# Nanobody substitutions against a bacterial CENP-V/GFA domain-containing protein

Target, a bacterial CENP-V/GFA domain-containing protein: MIHHGGCFCGAVRFQCAGEPINVRVCHCRNCQKAMGSPYFARALFSHDALTIQGEAARFPSSDALDRMFCPRCGTRLFSWRNTRPVVGVALACFDDPNAFAPTEHIWVSAKIGWVNLNDGLPQFPENPA

Starting nanobody (numbered sequentially, not by an antibody scheme): QVKLEESGGGSVQTGGSLRLTCAASGRTREFTAAGWFRQAPGKEREFVSGIELEGGRTGYADSVKGRFTISRDNAKNTVDLQMNSLKPEDTAIYYCAADDDRDGDLWGGPPDYWGQGTQVTVSS

Predicted structure:
Amino acid sequence: MIHHGGCFCGAVRFQCAGEPINVRVCHCRNCQKAMGSPYFARALFSHDALTIQGEAARFPSSDALDRMFCPRCGTRLFSWRNTRPVVGVALACFDDPNAFAPTEHIWVSAKIGWVNLNDGLPQFPENPA
Amino acid sequence: QVKLEESGGGSVQTGGSLRLTCAASGRTREFTAAGWFRQAPGKEREFVSGIELEGGRTGYADSVKGRFTISRDNAKNTVDLQMNSLKPEDTAIYYCAADDDRDGDLWGGPPDYWGQGTQVTVSS
Repeated sequence: MIHHGGCFCGAVRFQCAGEPINVRVCHCRNCQKAMGSPYFARALFSHDALTIQGEAARFPSSDALDRMFCPRCGTRLFSWRNTRPVVGVALACFDDPNAFAPTEHIWVSAKIGWVNLNDGLPQFPENPA
Repeated sequence: QVKLEESGGGSVQTGGSLRLTCAASGRTREFTAAGWFRQAPGKEREFVSGIELEGGRTGYADSVKGRFTISRDNAKNTVDLQMNSLKPEDTAIYYCAADDDRDGDLWGGPPDYWGQGTQVTVSS
């Protein structure tokens, strides 16, 4: 199954093949700042599963991780891990935003205080064990 | 650029102790975990011990449980491995490793960053 998505303006499009490795909501401060939002909800895929059309800009969030976004409209699309063959894809950027549902929250030790989690999903202070 | 530097390696007799220190510099604020791997001649690099930098959870390989203790000092950006009751089979190059991973599980994949290694030799 091929899942399609893109940025707000359409200049960057993508396809993800198959099922994600995991689907998580990360509450860490890096994700909050990178998204300009309370958290980063994303589906993790292998590099091989993701195909991109257009030119996404890259910001090196660390030596191991690039944050990728559309340079035309600013939509934050991917977290590309350089040290392993995985990439996080923003859930809201899929054409069907309900294609994947998160199964857990991570880094809730950094959750913004006015965010209330009532979905019954597991919550981990940092990475799951 | 992240840099991990090991110190404290050397030679010791069976039953002796060594303390390894890993000092991290560069973009370290994003680290989630750090730890130690080792590689004996002709063998694959294996996990020894790890520590979650904020939450403090620790992990140990079965072969070192009860003999090795990992600790961290987040203010100094260091991670130490206290190695007691050393045996000849502990002889290896010990590598400091660190992650800024938020993609996988704790201890679930290869580290993002590696040091150059320090030799530990335990004689009979």

The structures and binding effects described here may be plausible, but all were computed rather than measured.

1. R27Y+G55F+D103A changed all three binder loops. R27 had hydrogen-bonded to the backbone of target P60 and S61, while the backbones of G55 and D103 bonded to target E126 and R24, respectively. The predicted interface was far worse than that of the parent sequence, here the starting design. No reliable pose emerged, so the loss could not be traced to one substitution.

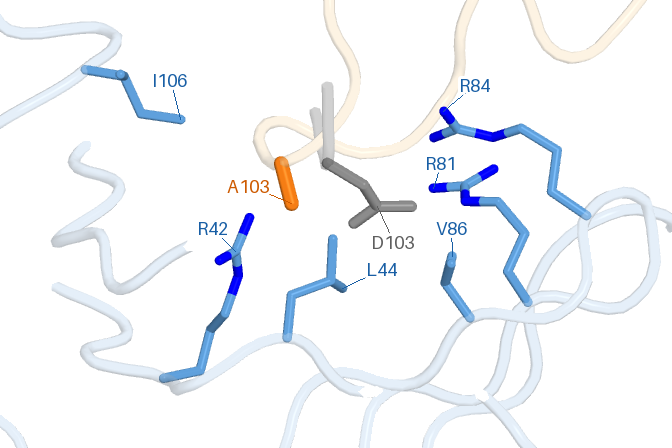
D103A near target R42, R81 and R84, with the old side chain gray, the new one orange and target residues blue. Each close-up shows one of several predicted models, with close polar atoms joined by dashes; the description keeps to bonds found in a majority of the models.

2. D100T+G104L altered CDR3, where D100 had hydrogen-bonded to target S62 and formed a salt bridge with target R81, and the G104 backbone had bonded to target R24. The model expected binding to fall. The new contacts were uncertain, but threonine cannot supply the salt bridge, and leucine may have restricted the loop.

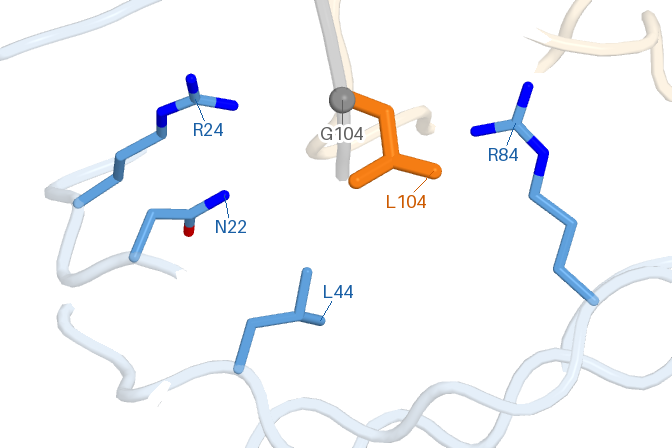
G104L beside target N22, R24, L44 and R84.

3. E54Y+R57L removed two CDR2 charges. E54 had sat near the likewise negative target E126, and R57 had hydrogen-bonded to the backbone of target N127. Expected binding was much weaker than the parent sequence's. The binder could not be placed with confidence; losing the arginine's bond may have outweighed any relief from repulsion.

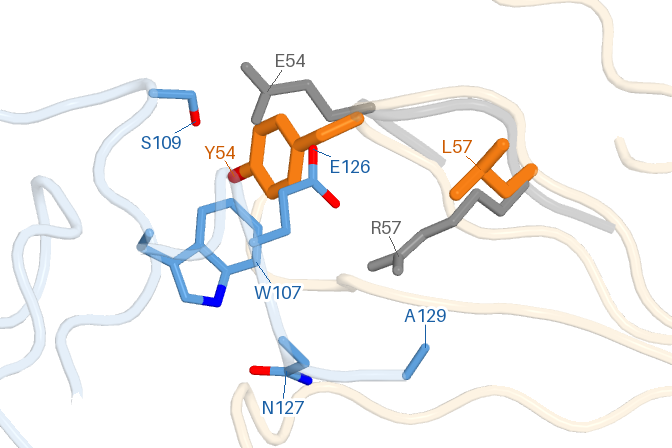
E54Y+R57L overlaid on the parent pose, near target W107, E126 and N127.

4. T32K+Y113W enlarged two binder side chains. T32 had rested against target W107, while Y113 had touched target D63 and A64 and hydrogen-bonded to target S62 and the A64 backbone. The computed interface was much poorer than the parent sequence's, with no dependable geometry. Tryptophan lacks the tyrosine hydroxyl, which may have mattered, although the lysine could also have contributed.

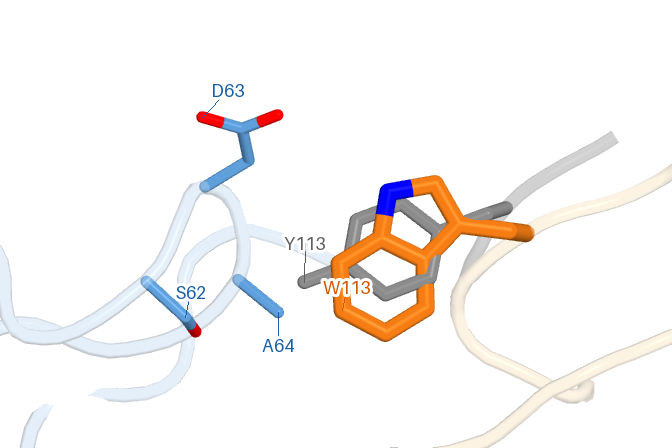
Y113W beside target S62, D63 and A64.

5. D103W+D112H replaced two CDR3 aspartates. D103 had bonded through its backbone to target R24, while D112 had paired with target R81, hydrogen-bonded to target T83 and lain against T83 and A64. The model expected binding to fall sharply and settled on no clear pose. Removing two negative charges probably suited this arginine-rich surface poorly.

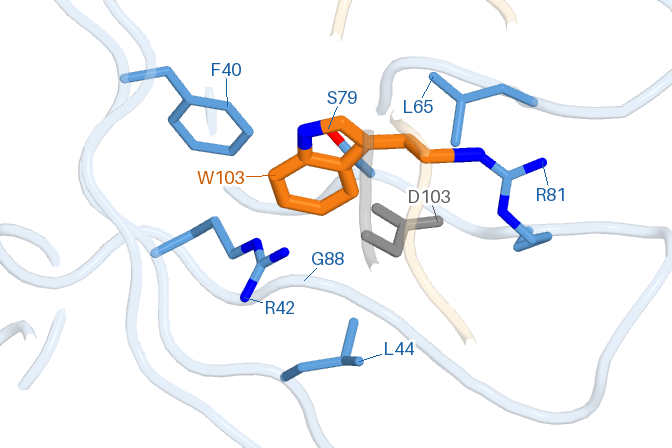
D103W among target F40, R42, L44, L65 and R81.

6. G55N+D103K changed two binder residues whose backbones had bonded to target E126 and R24, respectively. Binding was predicted to be far weaker than the parent sequence's. The arrangement remained unresolved, but the target's arginines may have repelled the lysine, or position 55 may have needed glycine's flexibility.

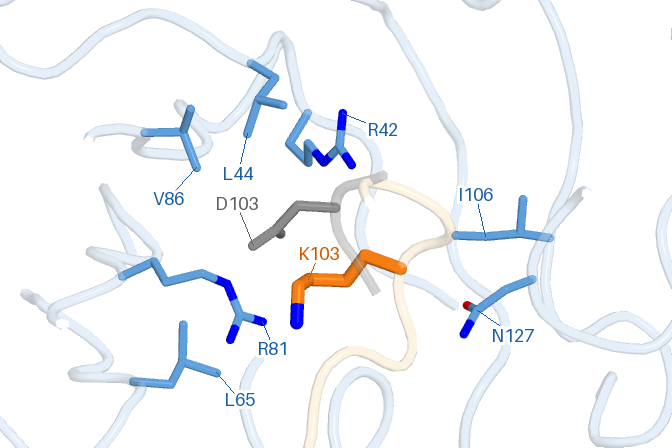
D103K near target R42, L44, R81 and I106.

7. R27K+E30K+L106R altered CDR1 and CDR3. R27 had bonded to the backbone of target P60 and S61, E30 had touched target S62, and L106 had shared a backbone hydrogen bond with target P128. The modelled interface was far worse than that of the parent sequence. No new contacts could be trusted, though added positive charge was plausibly unwelcome at an already basic site.

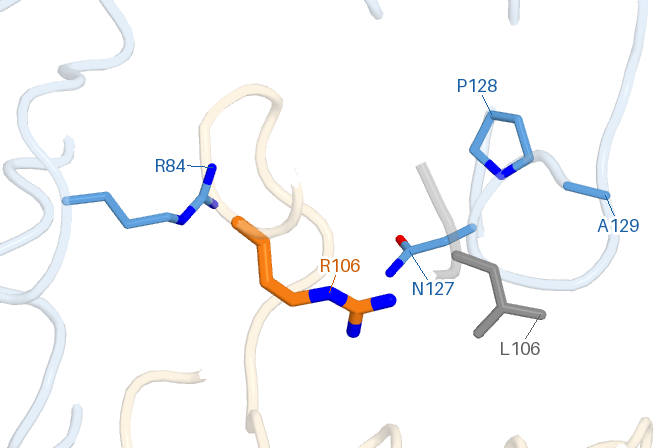
L106R overlaid on the parent pose, near target R84, N127, P128 and A129.

8. R57S+D101N+R102P neutralized three binder residues. R57 and the D101 backbone had bonded to target N127, D101 had formed a salt bridge with target R84, and R102 had lain against target C28 and W107. The model expected a steep fall in binding and gave no convincing placement. The lost salt bridge and proline's constraint on the loop were both possible causes.

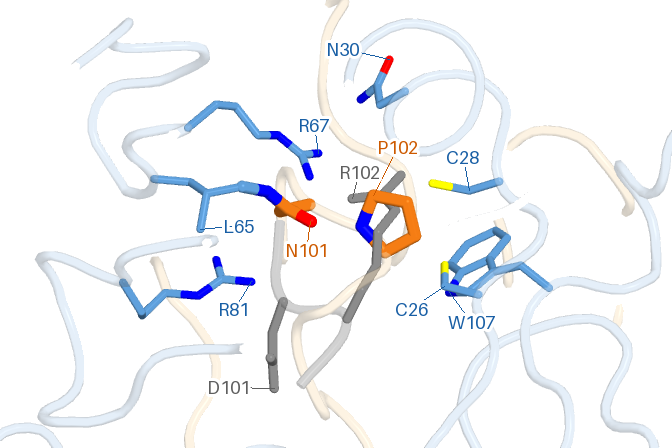
D101N+R102P with target C26, C28, R81 and W107.

9. T32L+D101L+Y113S changed the binder's contact with target W107 (T32), its links to target R84 and N127 (D101), and its hold on target S62 through A64 (Y113). Expected binding was much weaker than the parent sequence's, and the pose was uncertain. Leucine at 101 could not pair with arginine, and serine was probably too short to stand in for tyrosine.

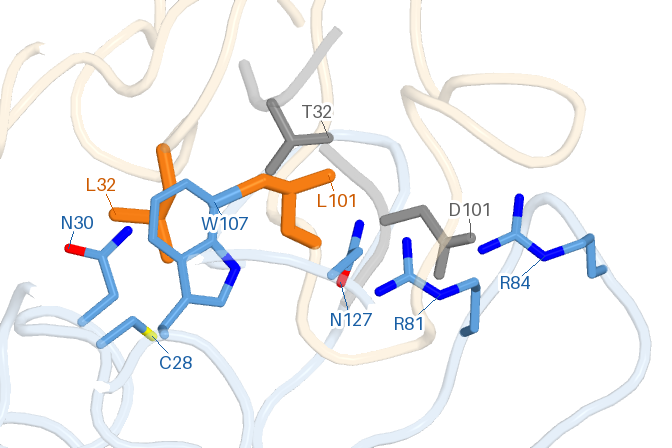
T32L+D101L with target R81, R84, W107 and N127.

10. G55Y+G104S+Y113D replaced two binder glycines, whose backbones had bonded to target E126 and R24, and the tyrosine beside target S62, D63 and A64. The predicted interface was far poorer than the parent sequence's. No reliable complex was obtained; aspartate may have been repelled by target D63, and either new side chain at a glycine position could have strained its loop.

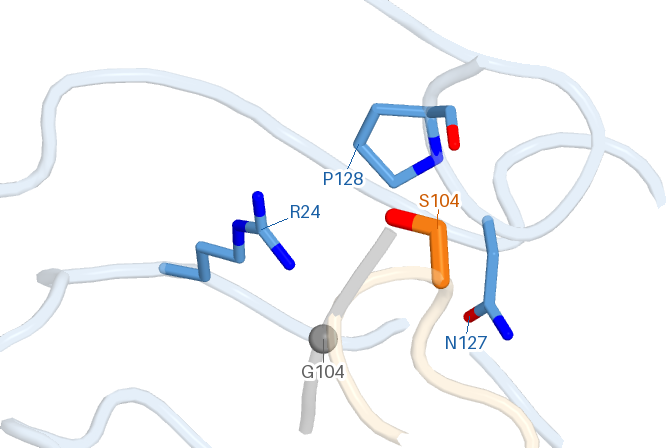
G104S overlaid on the parent pose, near target R24, N127 and P128.

11. E52Y+E54R+D105S replaced three acidic binder residues. E52 and E54 had both sat near target E126, and D105 had formed a salt bridge with target R24. The model expected binding to rise, and this variant became the parent sequence. Y52 now rested against target N127 and R54 against target W107, while S105 only grazed target A129. Elsewhere, binder R27 gained contact with target S62, the R102 backbone bonded to target N127, and D103 bonded to target N22, while L106 lost its bond to target P128. Less repulsion near E126, together with the new packing, probably outweighed the lost salt bridge, although no substitution was tested alone.

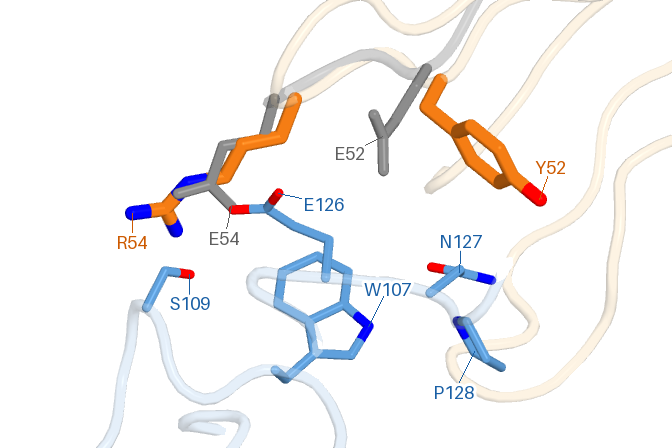
E52Y+E54R near target W107, E126 and N127.

12. Y52L+R57N+G104Y changed three binder contacts with target N127: packing by Y52, a hydrogen bond from R57 and a backbone bond from G104. Binding was predicted to be weaker than the parent sequence's. L52 and N57 made no lasting contact, whereas Y104 kept the backbone bond and leaned against target R84. That addition apparently did not make up for the two lost CDR2 contacts.

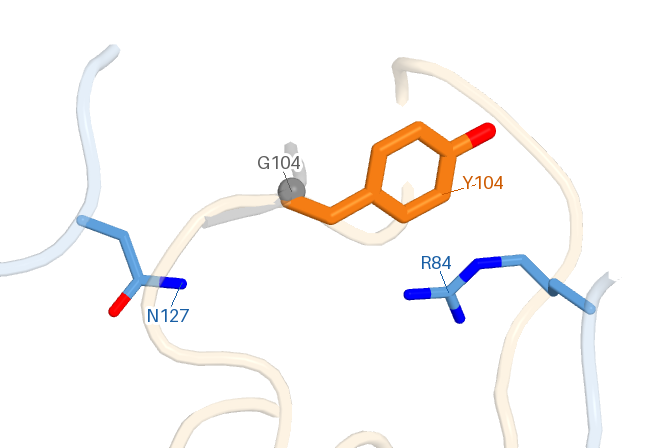
G104Y with target R84 and N127.

13. R27K+D100N made two conservative substitutions. Binder R27 had bonded to the backbone of target P60, touched target S62 and paired with target D63, while D100 had bonded to S62 and paired with target R81. The computed interface was far worse than the parent sequence's, with no trustworthy pose. Lysine offers fewer hydrogen-bonding directions than arginine, and asparagine lacks aspartate's charge, so either could have loosened the network around S62.

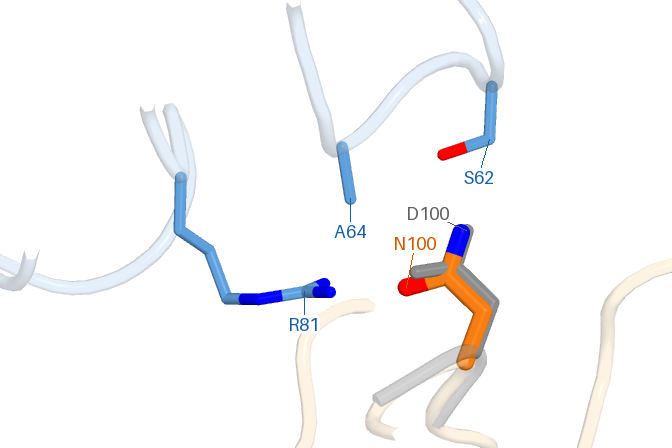
D100N overlaid on the parent pose, beside target S62, A64 and R81.

14. R54I+R102S replaced two binder arginines that had lain against target W107. R102 had also touched target C26 and C28 and bonded through its backbone to target W107 and N127. The model expected binding to drop sharply. The new contacts were unclear, but shortening both side chains may have left W107 poorly covered.

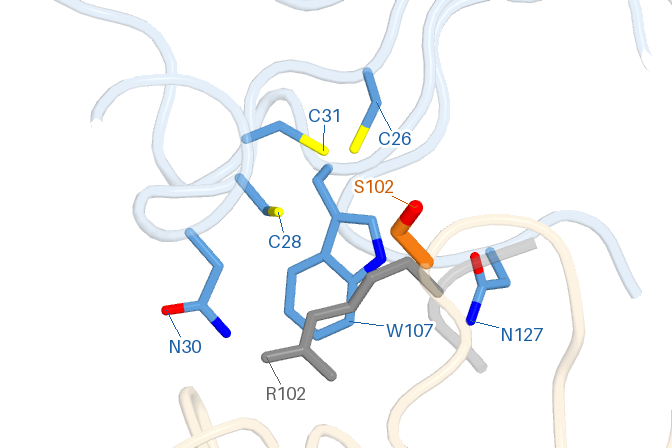
R102S near target C26, C28, W107 and N127.

15. T32L+R102S also changed two binder residues touching target W107, with R102 additionally reaching target C26, C28 and N127. Expected binding was stronger than the parent sequence's, and both substitutions were kept. L32 packed against W107, while S102 retained only the backbone bond to it. Binder E30 gained hydrogen bonds to target N30 and S61 and packing against N30. Binder R54 left W107, and R57 and D101 lost their bonds to target N127. Since R102S also appeared in variant 14, the difference lay at positions 32 and 54: leucine may have covered the tryptophan better than threonine, isoleucine at 54 may have been harmful, or both.

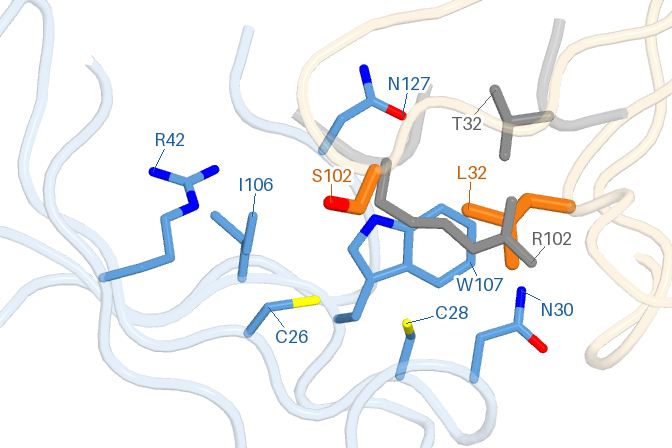
T32L+R102S near target C28, N30, W107 and N127.

The best design was variant 15, carrying T32L+E52Y+E54R+R102S+D105S. Its predicted binding was far better than the starting design's, and its interface was modelled with moderate confidence.

Final sequence: QVKLEESGGGSVQTGGSLRLTCAASGRTREFLAAGWFRQAPGKEREFVSGIYLRGGRTGYADSVKGRFTISRDNAKNTVDLQMNSLKPEDTAIYYCAADDDSDGSLWGGPPDYWGQGTQVTVSS

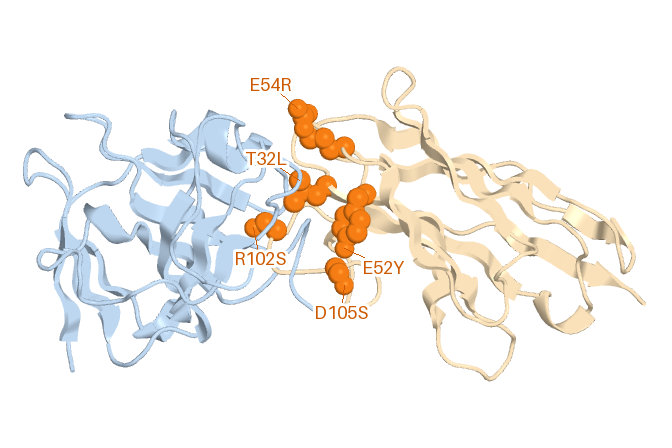
The whole final complex, with the target pale blue, the binder pale orange and side chains that differ from the start as orange spheres.

Overall, the predictions favored an acidic CDR3 facing the target's arginines. In the final design, binder D100 paired with target R81, D101 and D112 with target R81 and R84, and D103 with target R24 and R42. Binder R27, E30 and Y113 held the target stretch from P60 to A64 through hydrogen bonds and packing, with R27 also pairing with target D63 and E30 with target R67. Every variant that altered one of these seven binder positions was predicted to bind worse, though always alongside other substitutions.

Around target W107, E126 and N127, the predictions favored hydrophobic or aromatic packing from binder L32 and Y52, with arginine kept at 57 to pair with E126. Arginine at binder position 54 was less clearly suited, since it ended up near the like-charged target R29, and serine was tolerated at binder positions 102 and 105 in the retained combinations. The results argued against acidic side chains near target E126, removing the four CDR3 aspartates that pair with arginines, replacing binder Y113, and shortening both binder R54 and R102 without other packing against target W107.